# Substitutions at the interface of a nanobody designed against VP5

Target, VP5: MINGLYSIRDTKIGYQPPIALQSDGVACRAFREAMANKNQWPYTEDYEIWRVGQMDTETGMITACMPEYLMGGKDCAVE

Starting nanobody, numbered sequentially along the chain: EVQLVESGGGLVQAGGSLRLSCVASGIDISNDYLAWYRQPPGNERDWVATIYRRRTTYADSVKGRFTVSRDNAKNTLYLQMNSLEPEDTATYYCWDIDYDIWGQGTLVTVSS

Here is the predicted structure of the unmutated complex.
């Protein structure tokens, strides 16, 4: 199985260590949930989720890709 | 059975306009996060625009020239592209982020 590797980018600081998730859609859903947690992610407008690679879950092999922007805190609903 | 189908691409002169359509079948896209991406020949795929309900966001390179919209009655996402430039030449893809489905793409070629 191939998982994507996803990193939250703070446009002021840089990329966090990536995590493996099943797909871009799963990553975006997790990102939207994270953006709702203002205690942990207070600067919503500065955060973005990017795909930076992939991981084969059977072999453990990691392959980098050119980072691809998926969505930002600016896209998330704010209540 | 679930699919997104882009159309409306073609050859257009610089300064011209095109309207792309992305018709969904098998799912209802009316309350989904939807996006347009493009892949220029020989280059990486780039984000273009995202829409959710009334909120729209755009890549800097297309702001003021492109408008994303949707018609919920027709289950269709649109991209209105104005003031086209040769650099806009790409295959354009729609993505339903919530269902995690991509369309097949429609080619836009902007000639000088």
């Amino acid at each position: 199985m191939i998982n994507g590797l996803y990193s939250i980018r703070d446009t002021k600081i840089g990329y966090q260590p990536p995590i493996a998730l099943q797909s871009d859609g799963v990553a975006c859903r997790a990102f939207r949930e994270a953006m709702a947690n203002k205690n942990q992610w207070p600067y919503t407008e500065d955060y973005e989720i990017w795909r930076v690679g992939q991981m084969d879950t059977e072999t453990g092999m990691i392959t980098a890709c050119m980072p691809e922007y998926l969505m930002g805190g600016k896209d998330c609903a704010v209540e | 059975e679930v699919q997104l189908v882009e159309s409306g691409g073609g050859l257009v002169q610089a300064g011209g306009s095109l309207r792309l359509s992305c018709v969904a079948s098998g799912i209802d896209i009316s309350n989904d996060y939807l996006a347009w991406y493009r892949q220029p020949p020989g280059n990486e795929r780039d984000w273009v625009a995202t829409i959710y309900r009334r909120r729209t966001t755009y890549a800097d390179s297309v702001k003021g020239r492109f408008t994303v919209s949707r018609d919920n009655a027709k289950n269709t996402l649109y991209l209105q592209m104005n003031s086209l430039e040769p650099e806009d030449t790409a295959t354009y893809y729609c993505w339903d982020i919530d269902y995690d489905i991509w369309g097949q793409g429609t080619l836009v070629t902007v000639s000088s």

All structures and binding changes described here were computational predictions, and none was measured.

## CDR1 position 33 and CDR3 position 97

The first mutant, Y33L, was predicted to impair binding severely. In the starting nanobody, Tyr33 of CDR1 lay against target Arg32 and Met71 and formed a hydrogen bond to the backbone of target Ala77. Leucine is shorter and has no side-chain group capable of that bond, which may have mattered in this sequence background. The mutant could not be placed reliably on VP5, so its own contacts were unknown.

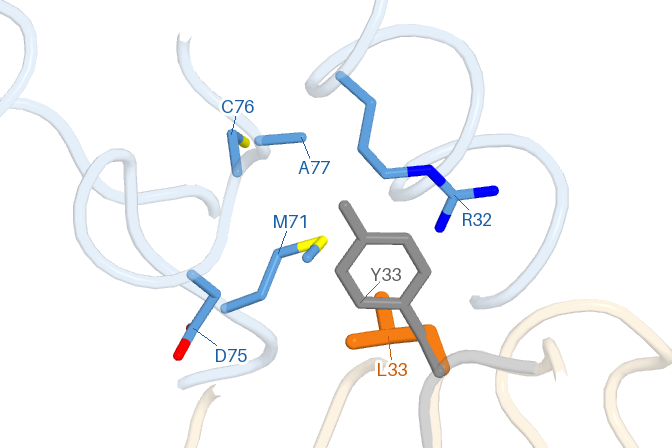
Y33L overlaid on the starting pose near target Arg32, Met71 and Ala77, with the old side chain in gray, the new one in orange and target residues in blue. Each close-up shows one of several predicted models, with close polar atoms joined by dashes; the text counts only contacts that most of the models share.

Y33F was also predicted to impair binding greatly, and it gave no dependable model of the complex. Phenylalanine retains the ring of tyrosine and lacks only the hydroxyl. This suggested that, in the starting nanobody, a ring beside target Arg32 and Met71 was insufficient without the polar link to target Ala77.

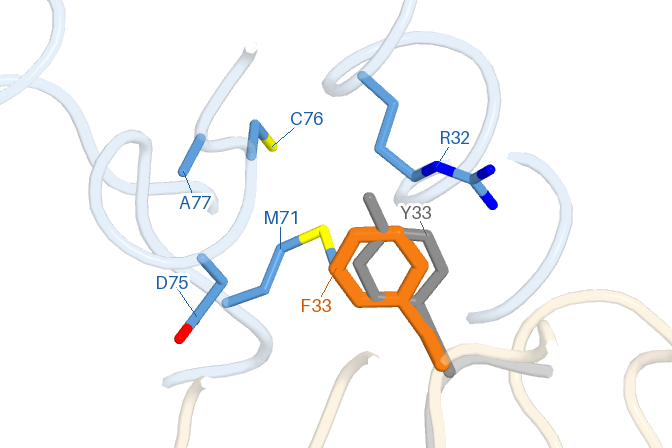
Y33F beside target Arg32, Met71 and Ala77.

Y33L+I97A was predicted to improve binding, and it became the parent sequence, the design on which subsequent substitutions were made. Leu33 kept the packing against target Arg32 and Met71 without the bond to Ala77. In CDR3, Ile97 had rested against target Cys28, whereas Ala97 only grazed target Gly25. Elsewhere, nanobody Tyr52 gained contact with target Arg32, and nanobody Trp95 lost contact with target Leu70.

Because Y33L alone had been so damaging, the recovery could be traced to adding I97A, although that substitution was never examined alongside Tyr33. A smaller side chain at position 97 may have let the nanobody settle in a slightly different way that suited leucine at position 33.

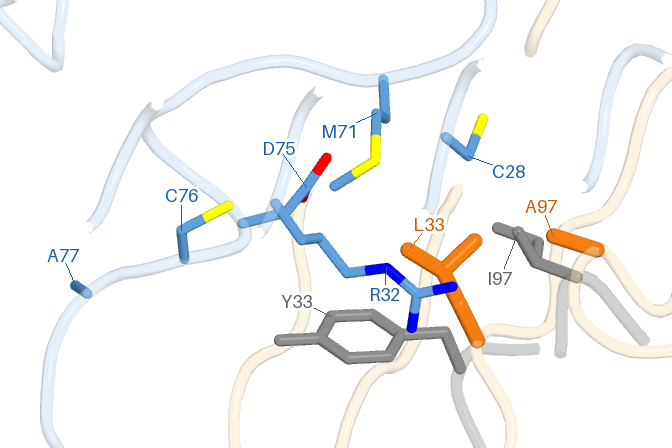
Y33L+I97A with target Cys28, Arg32, Met71 and Ala77.

## CDR2 and the acidic residues of CDR3

A large predicted impairment of binding followed from Y52W+T57I, and the parent sequence was retained. In CDR2, Tyr52 had leaned on target Arg32, while Thr57 had touched target Lys74 and Asp75 and hydrogen-bonded to the latter. Isoleucine lacks the hydroxyl for that bond, and tryptophan needs more room than tyrosine. Either substitution could have been responsible, and no credible complex was available to distinguish them.

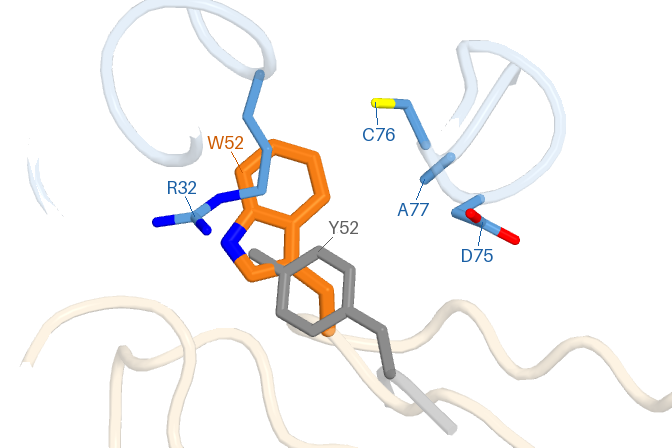
The Y52W substitution near target Arg32, Asp75 and Ala77.

With T57S+D100E, binding was predicted to improve, and both substitutions entered the parent sequence. Ser57 preserved the hydrogen bond to target Asp75 and the contact with Lys74, although it no longer packed against Asp75 as threonine had. In CDR3, Glu100 kept the hydrogen bond to target Ser23 and the contact with Gly25 that aspartate had made, and added a hydrogen bond to the Gly25 backbone.

The longer glutamate may have reached the start of this target helix more easily, a site where exposed backbone amides commonly suit a carboxylate. However, the added bond was absent from later models, and the contributions of the two substitutions were not separated.

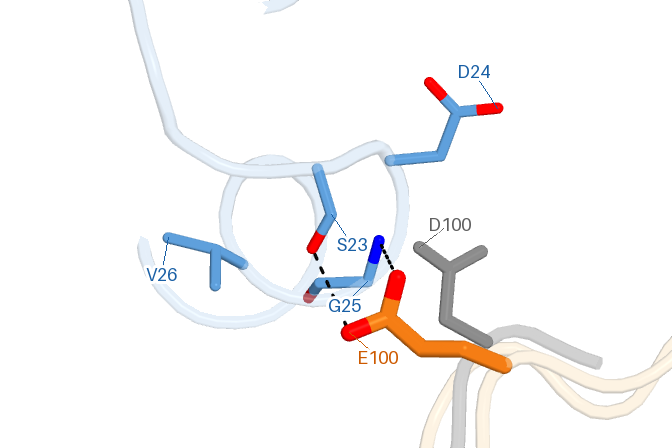
The D100E substitution beside target Ser23, Asp24, Gly25 and Val26.

D98Q+E100V was predicted to impair binding sharply and was not carried forward. In the parent sequence, Asp98 formed salt bridges with target Arg29 and Arg32, and Glu100 hydrogen-bonded to target Ser23 and Gly25. Glutamine is polar but uncharged, and the valine side chain cannot form hydrogen bonds. Removing both carboxylates probably deprived CDR3 of its hold on this helix, but the mutant's placement was too uncertain to show which loss mattered more.

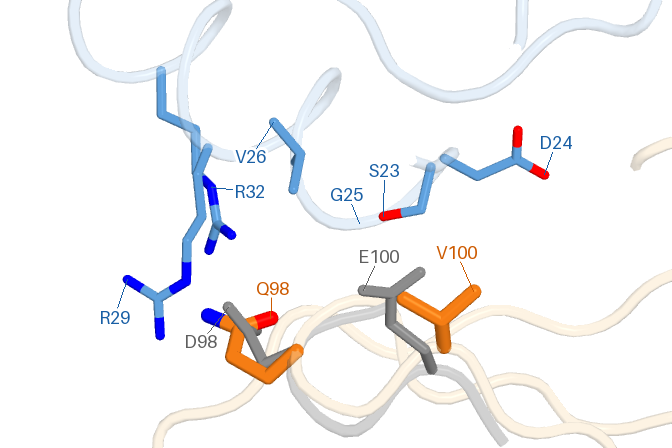
D98Q+E100V superimposed on the parent pose, with target Ser23, Gly25, Arg29 and Arg32.

## CDR1 position 28 and CDR3 position 99

D28T left predicted binding essentially unchanged, and the parent sequence kept Asp28. Neither aspartate nor threonine at this CDR1 position made a persistent contact with VP5, consistent with the negligible effect of removing the charge.

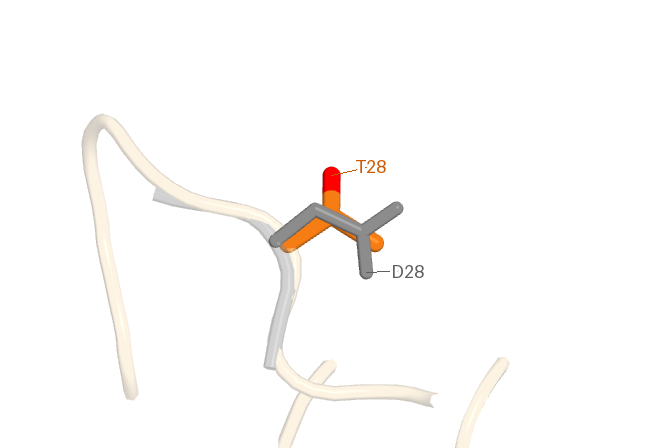
D28T, with no target residue close enough to be drawn.

The CDR3 mutant Y99H was predicted to improve binding and became the new parent sequence. Position 99 lay between the contacting residues Asp98 and Glu100, yet neither tyrosine nor histidine engaged the target consistently. The contacts therefore did not explain the gain, although an indirect effect on loop shape was possible.

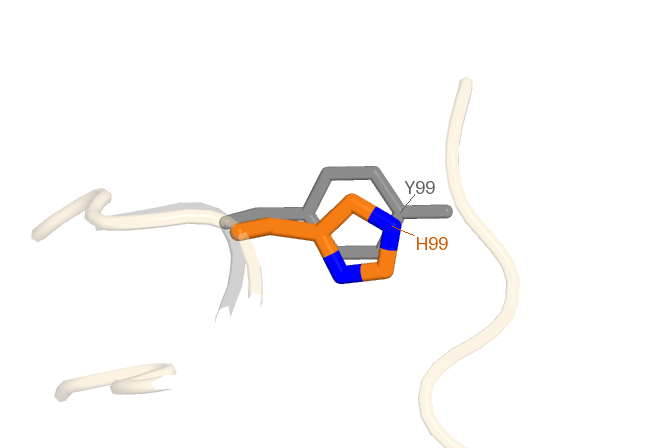
Y99H, with no target residue near enough to appear.

## Loop positions around target Arg32, Lys74 and Asp75

For R54H+S57Y, the prediction was a severe impairment of binding, and the pair was discarded. Nanobody Arg54 had no stable target contact, whereas Ser57 sat against target Lys74 and bonded to Asp75. Tyrosine also carries a hydroxyl, but holds it much farther from the backbone on a bulky ring. S57Y was thus the likelier cause, though the substitutions were not separated and the mutant had no well-defined binding mode.

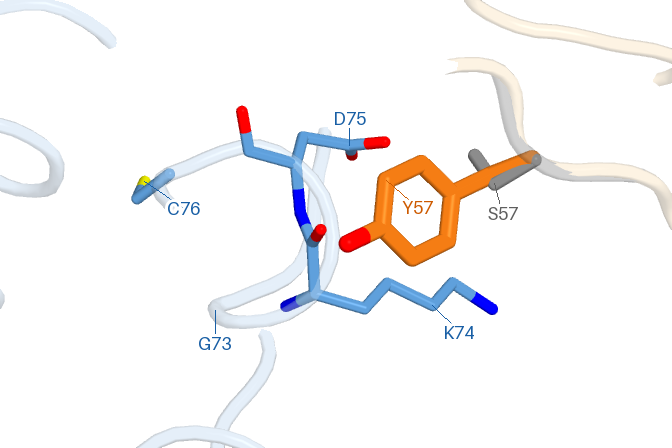
The S57Y substitution overlaid on the parent pose near target Gly73, Lys74, Asp75 and Cys76.

L33F was predicted to impair binding, so leucine remained. Leu33 had contacted both Arg32 and Met71 of the target. Phe33 kept Met71 but exchanged Arg32 for Asp75. The rigid ring may have fitted less well along the aliphatic part of the arginine, and a nonpolar group next to an aspartate probably offered little compensation.

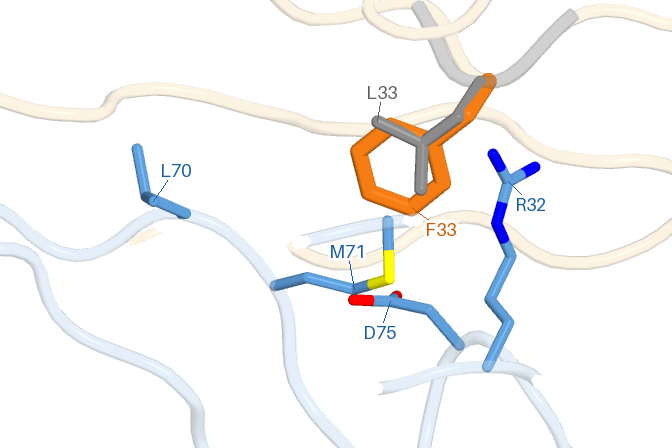
L33F among target Arg32, Leu70, Met71 and Asp75.

The single substitution S57R was predicted to impair binding greatly and was not kept. An arginine might in principle have paired with target Asp75, but no reliable complex emerged. Serine had bonded to that aspartate at short range, so a long side chain may simply have lacked room. It would also have brought a positive charge close to target Lys74.

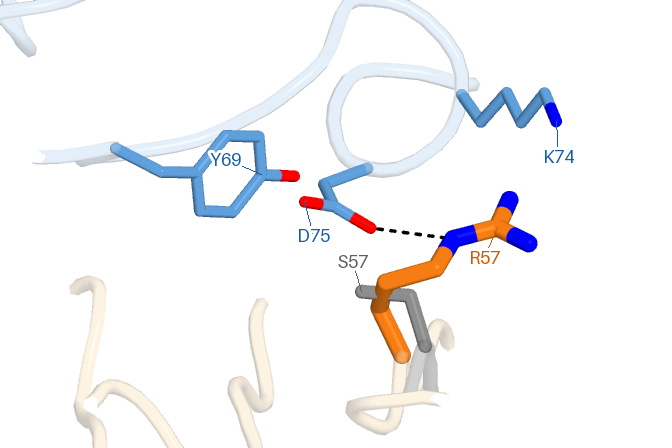
S57R with target Tyr69, Lys74 and Asp75.

R54K+S57Q likewise produced a large predicted impairment, leaving the parent sequence in place. R54K conserved the charge at a position without a lasting target contact, while S57Q replaced the compact hydrogen-bond partner of target Asp75 with a longer amide. The mutant's contacts could not be established, but the result was consistent with a size limit at position 57 that applied to neutral side chains too.

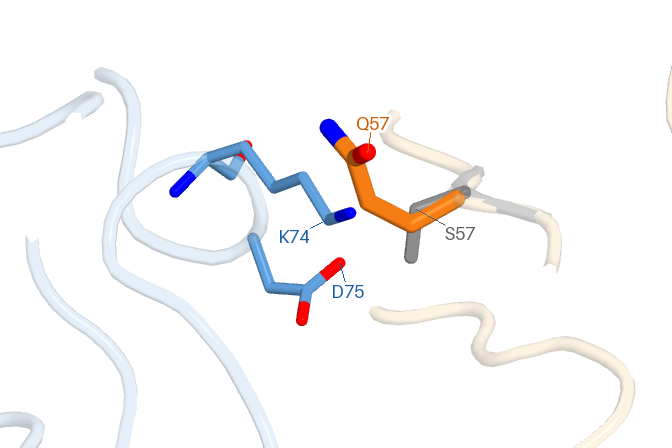
The S57Q substitution superimposed on the parent pose beside target Lys74 and Asp75.

## CDR2 and CDR3 position 100

Binding was predicted to be heavily impaired by T50M+E100S, which was set aside without yielding a convincing complex. Thr50 of CDR2 had packed against target Asp75, and methionine would have put a longer, nonpolar chain beside that carboxylate. Glu100 had bonded to target Ser23 and rested on Gly25, and serine may have been too short to do the same. The effect could not be assigned to either site alone.

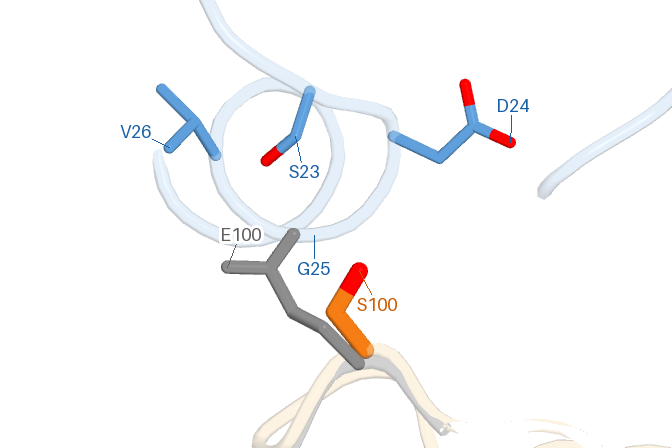
The E100S substitution laid over the parent pose, with target Ser23, Asp24, Gly25 and Val26.

Y52R was predicted to impair binding severely, and Tyr52 was retained. Its ring had lain against target Arg32, a favorable type of pairing between an aromatic and a cationic side chain. Arginine removed the ring and introduced a like charge. Lost packing and repulsion were plausible causes, although neither could be checked in a trustworthy structure.

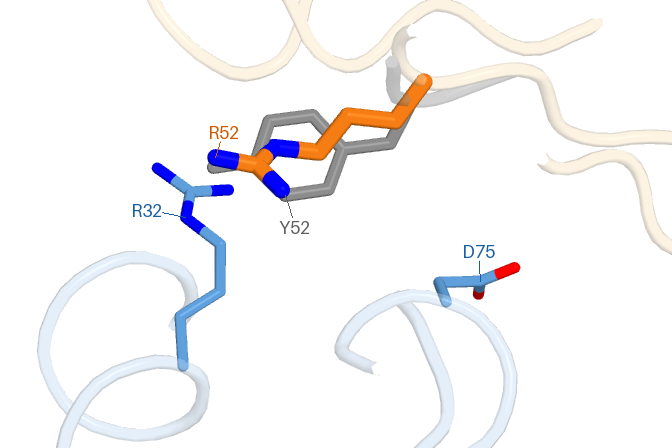
Y52R near target Arg32 and Asp75.

S57E caused a steep fall in predicted binding and was not adopted. In place of the hydroxyl that had bonded to target Asp75, glutamate presented a second carboxylate, and the nanobody had no well-supported position on VP5. Repulsion may have contributed, but arginine had been very unfavorable here too. Excess length and loss of the short hydrogen bond offered an explanation that covered both charges.

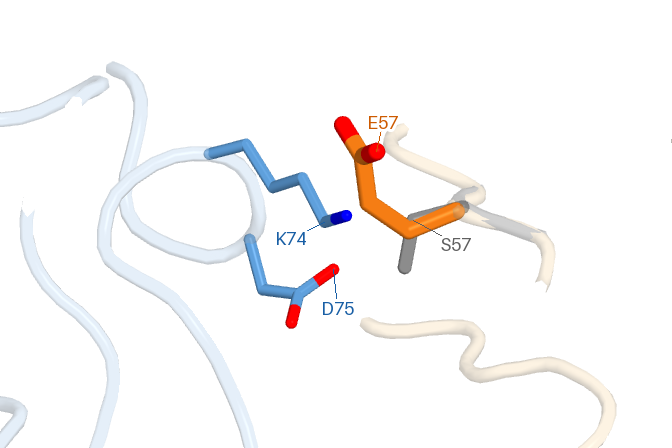
S57E beside target Lys74 and Asp75.

R53Y+S57R was predicted to impair binding to a large degree, and the parent sequence again stood. Nanobody Arg53 had made no sustained contact with VP5, and the mutant's interface could not be modelled with confidence. Since S57R alone had behaved similarly, disruption at target Lys74 and Asp75 probably sufficed, and removing another positive charge from CDR2 brought no evident rescue.

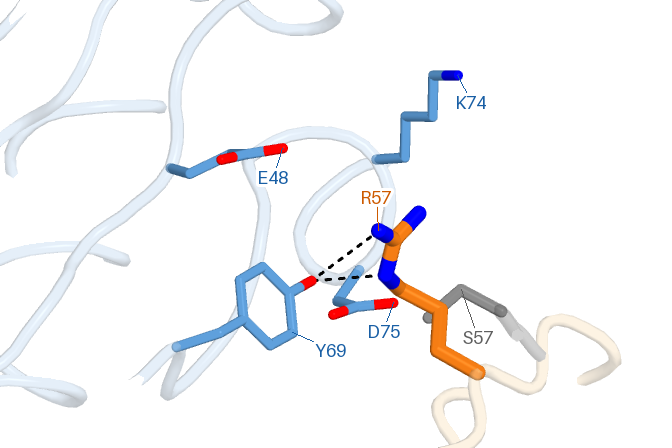
The S57R substitution with target Glu48, Tyr69, Lys74 and Asp75.

## The interface as a whole

The best design carried Y33L+T57S+I97A+Y99H+D100E. Together these substitutions were predicted to improve binding greatly over the starting nanobody, and the interface was modelled with confidence.

Final nanobody: EVQLVESGGGLVQAGGSLRLSCVASGIDISNDLLAWYRQPPGNERDWVATIYRRRTSYADSVKGRFTVSRDNAKNTLYLQMNSLEPEDTATYYCWDADHEIWGQGTLVTVSS

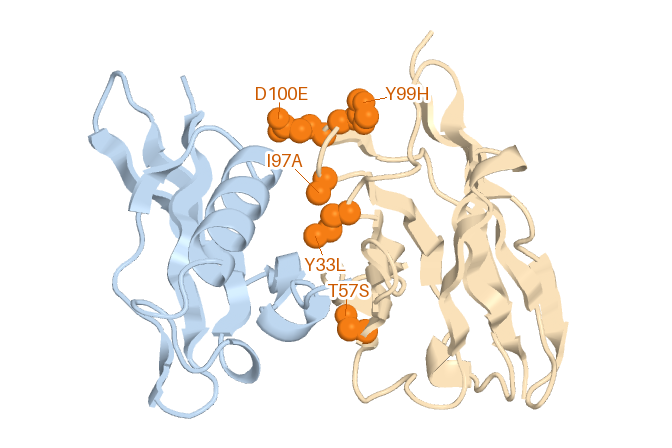
The complete final complex, with VP5 in pale blue, the nanobody in pale orange and side chains that differ from the start as orange spheres.

The predictions favored a nanobody that surrounded target Arg32 with complementary side chains: aliphatic Leu33, which also reached target Met71, aromatic Tyr52, and acidic Asp98, which formed a salt bridge. Leucine at position 33 was favored only once the small Ala97 accompanied it. Target Ser23 and Gly25 were best met by a carboxylate at position 100, while target Lys74 and Asp75 suited a small hydroxyl-bearing residue at position 57, with nanobody Thr50 and Arg55 contacting the same patch. Histidine was preferred to tyrosine at position 99 for reasons that remained unclear.

Other contacts were present in both the starting and final models but were never tested by substitution. Nanobody Trp95 lay against target Asp24 and Cys28. In the framework, Tyr37, Glu44 and Trp47 covered target Met66, Glu68 and Tyr69, and Arg45 formed a salt bridge with target Glu68 despite the like charge of target Arg51 nearby.

The predictions disfavored long side chains of either charge at position 57, arginine at position 52 and phenylalanine at position 33. On the weaker evidence of paired substitutions, they also argued against larger neutral residues at position 57 and against removing the negative charges at positions 98 and 100.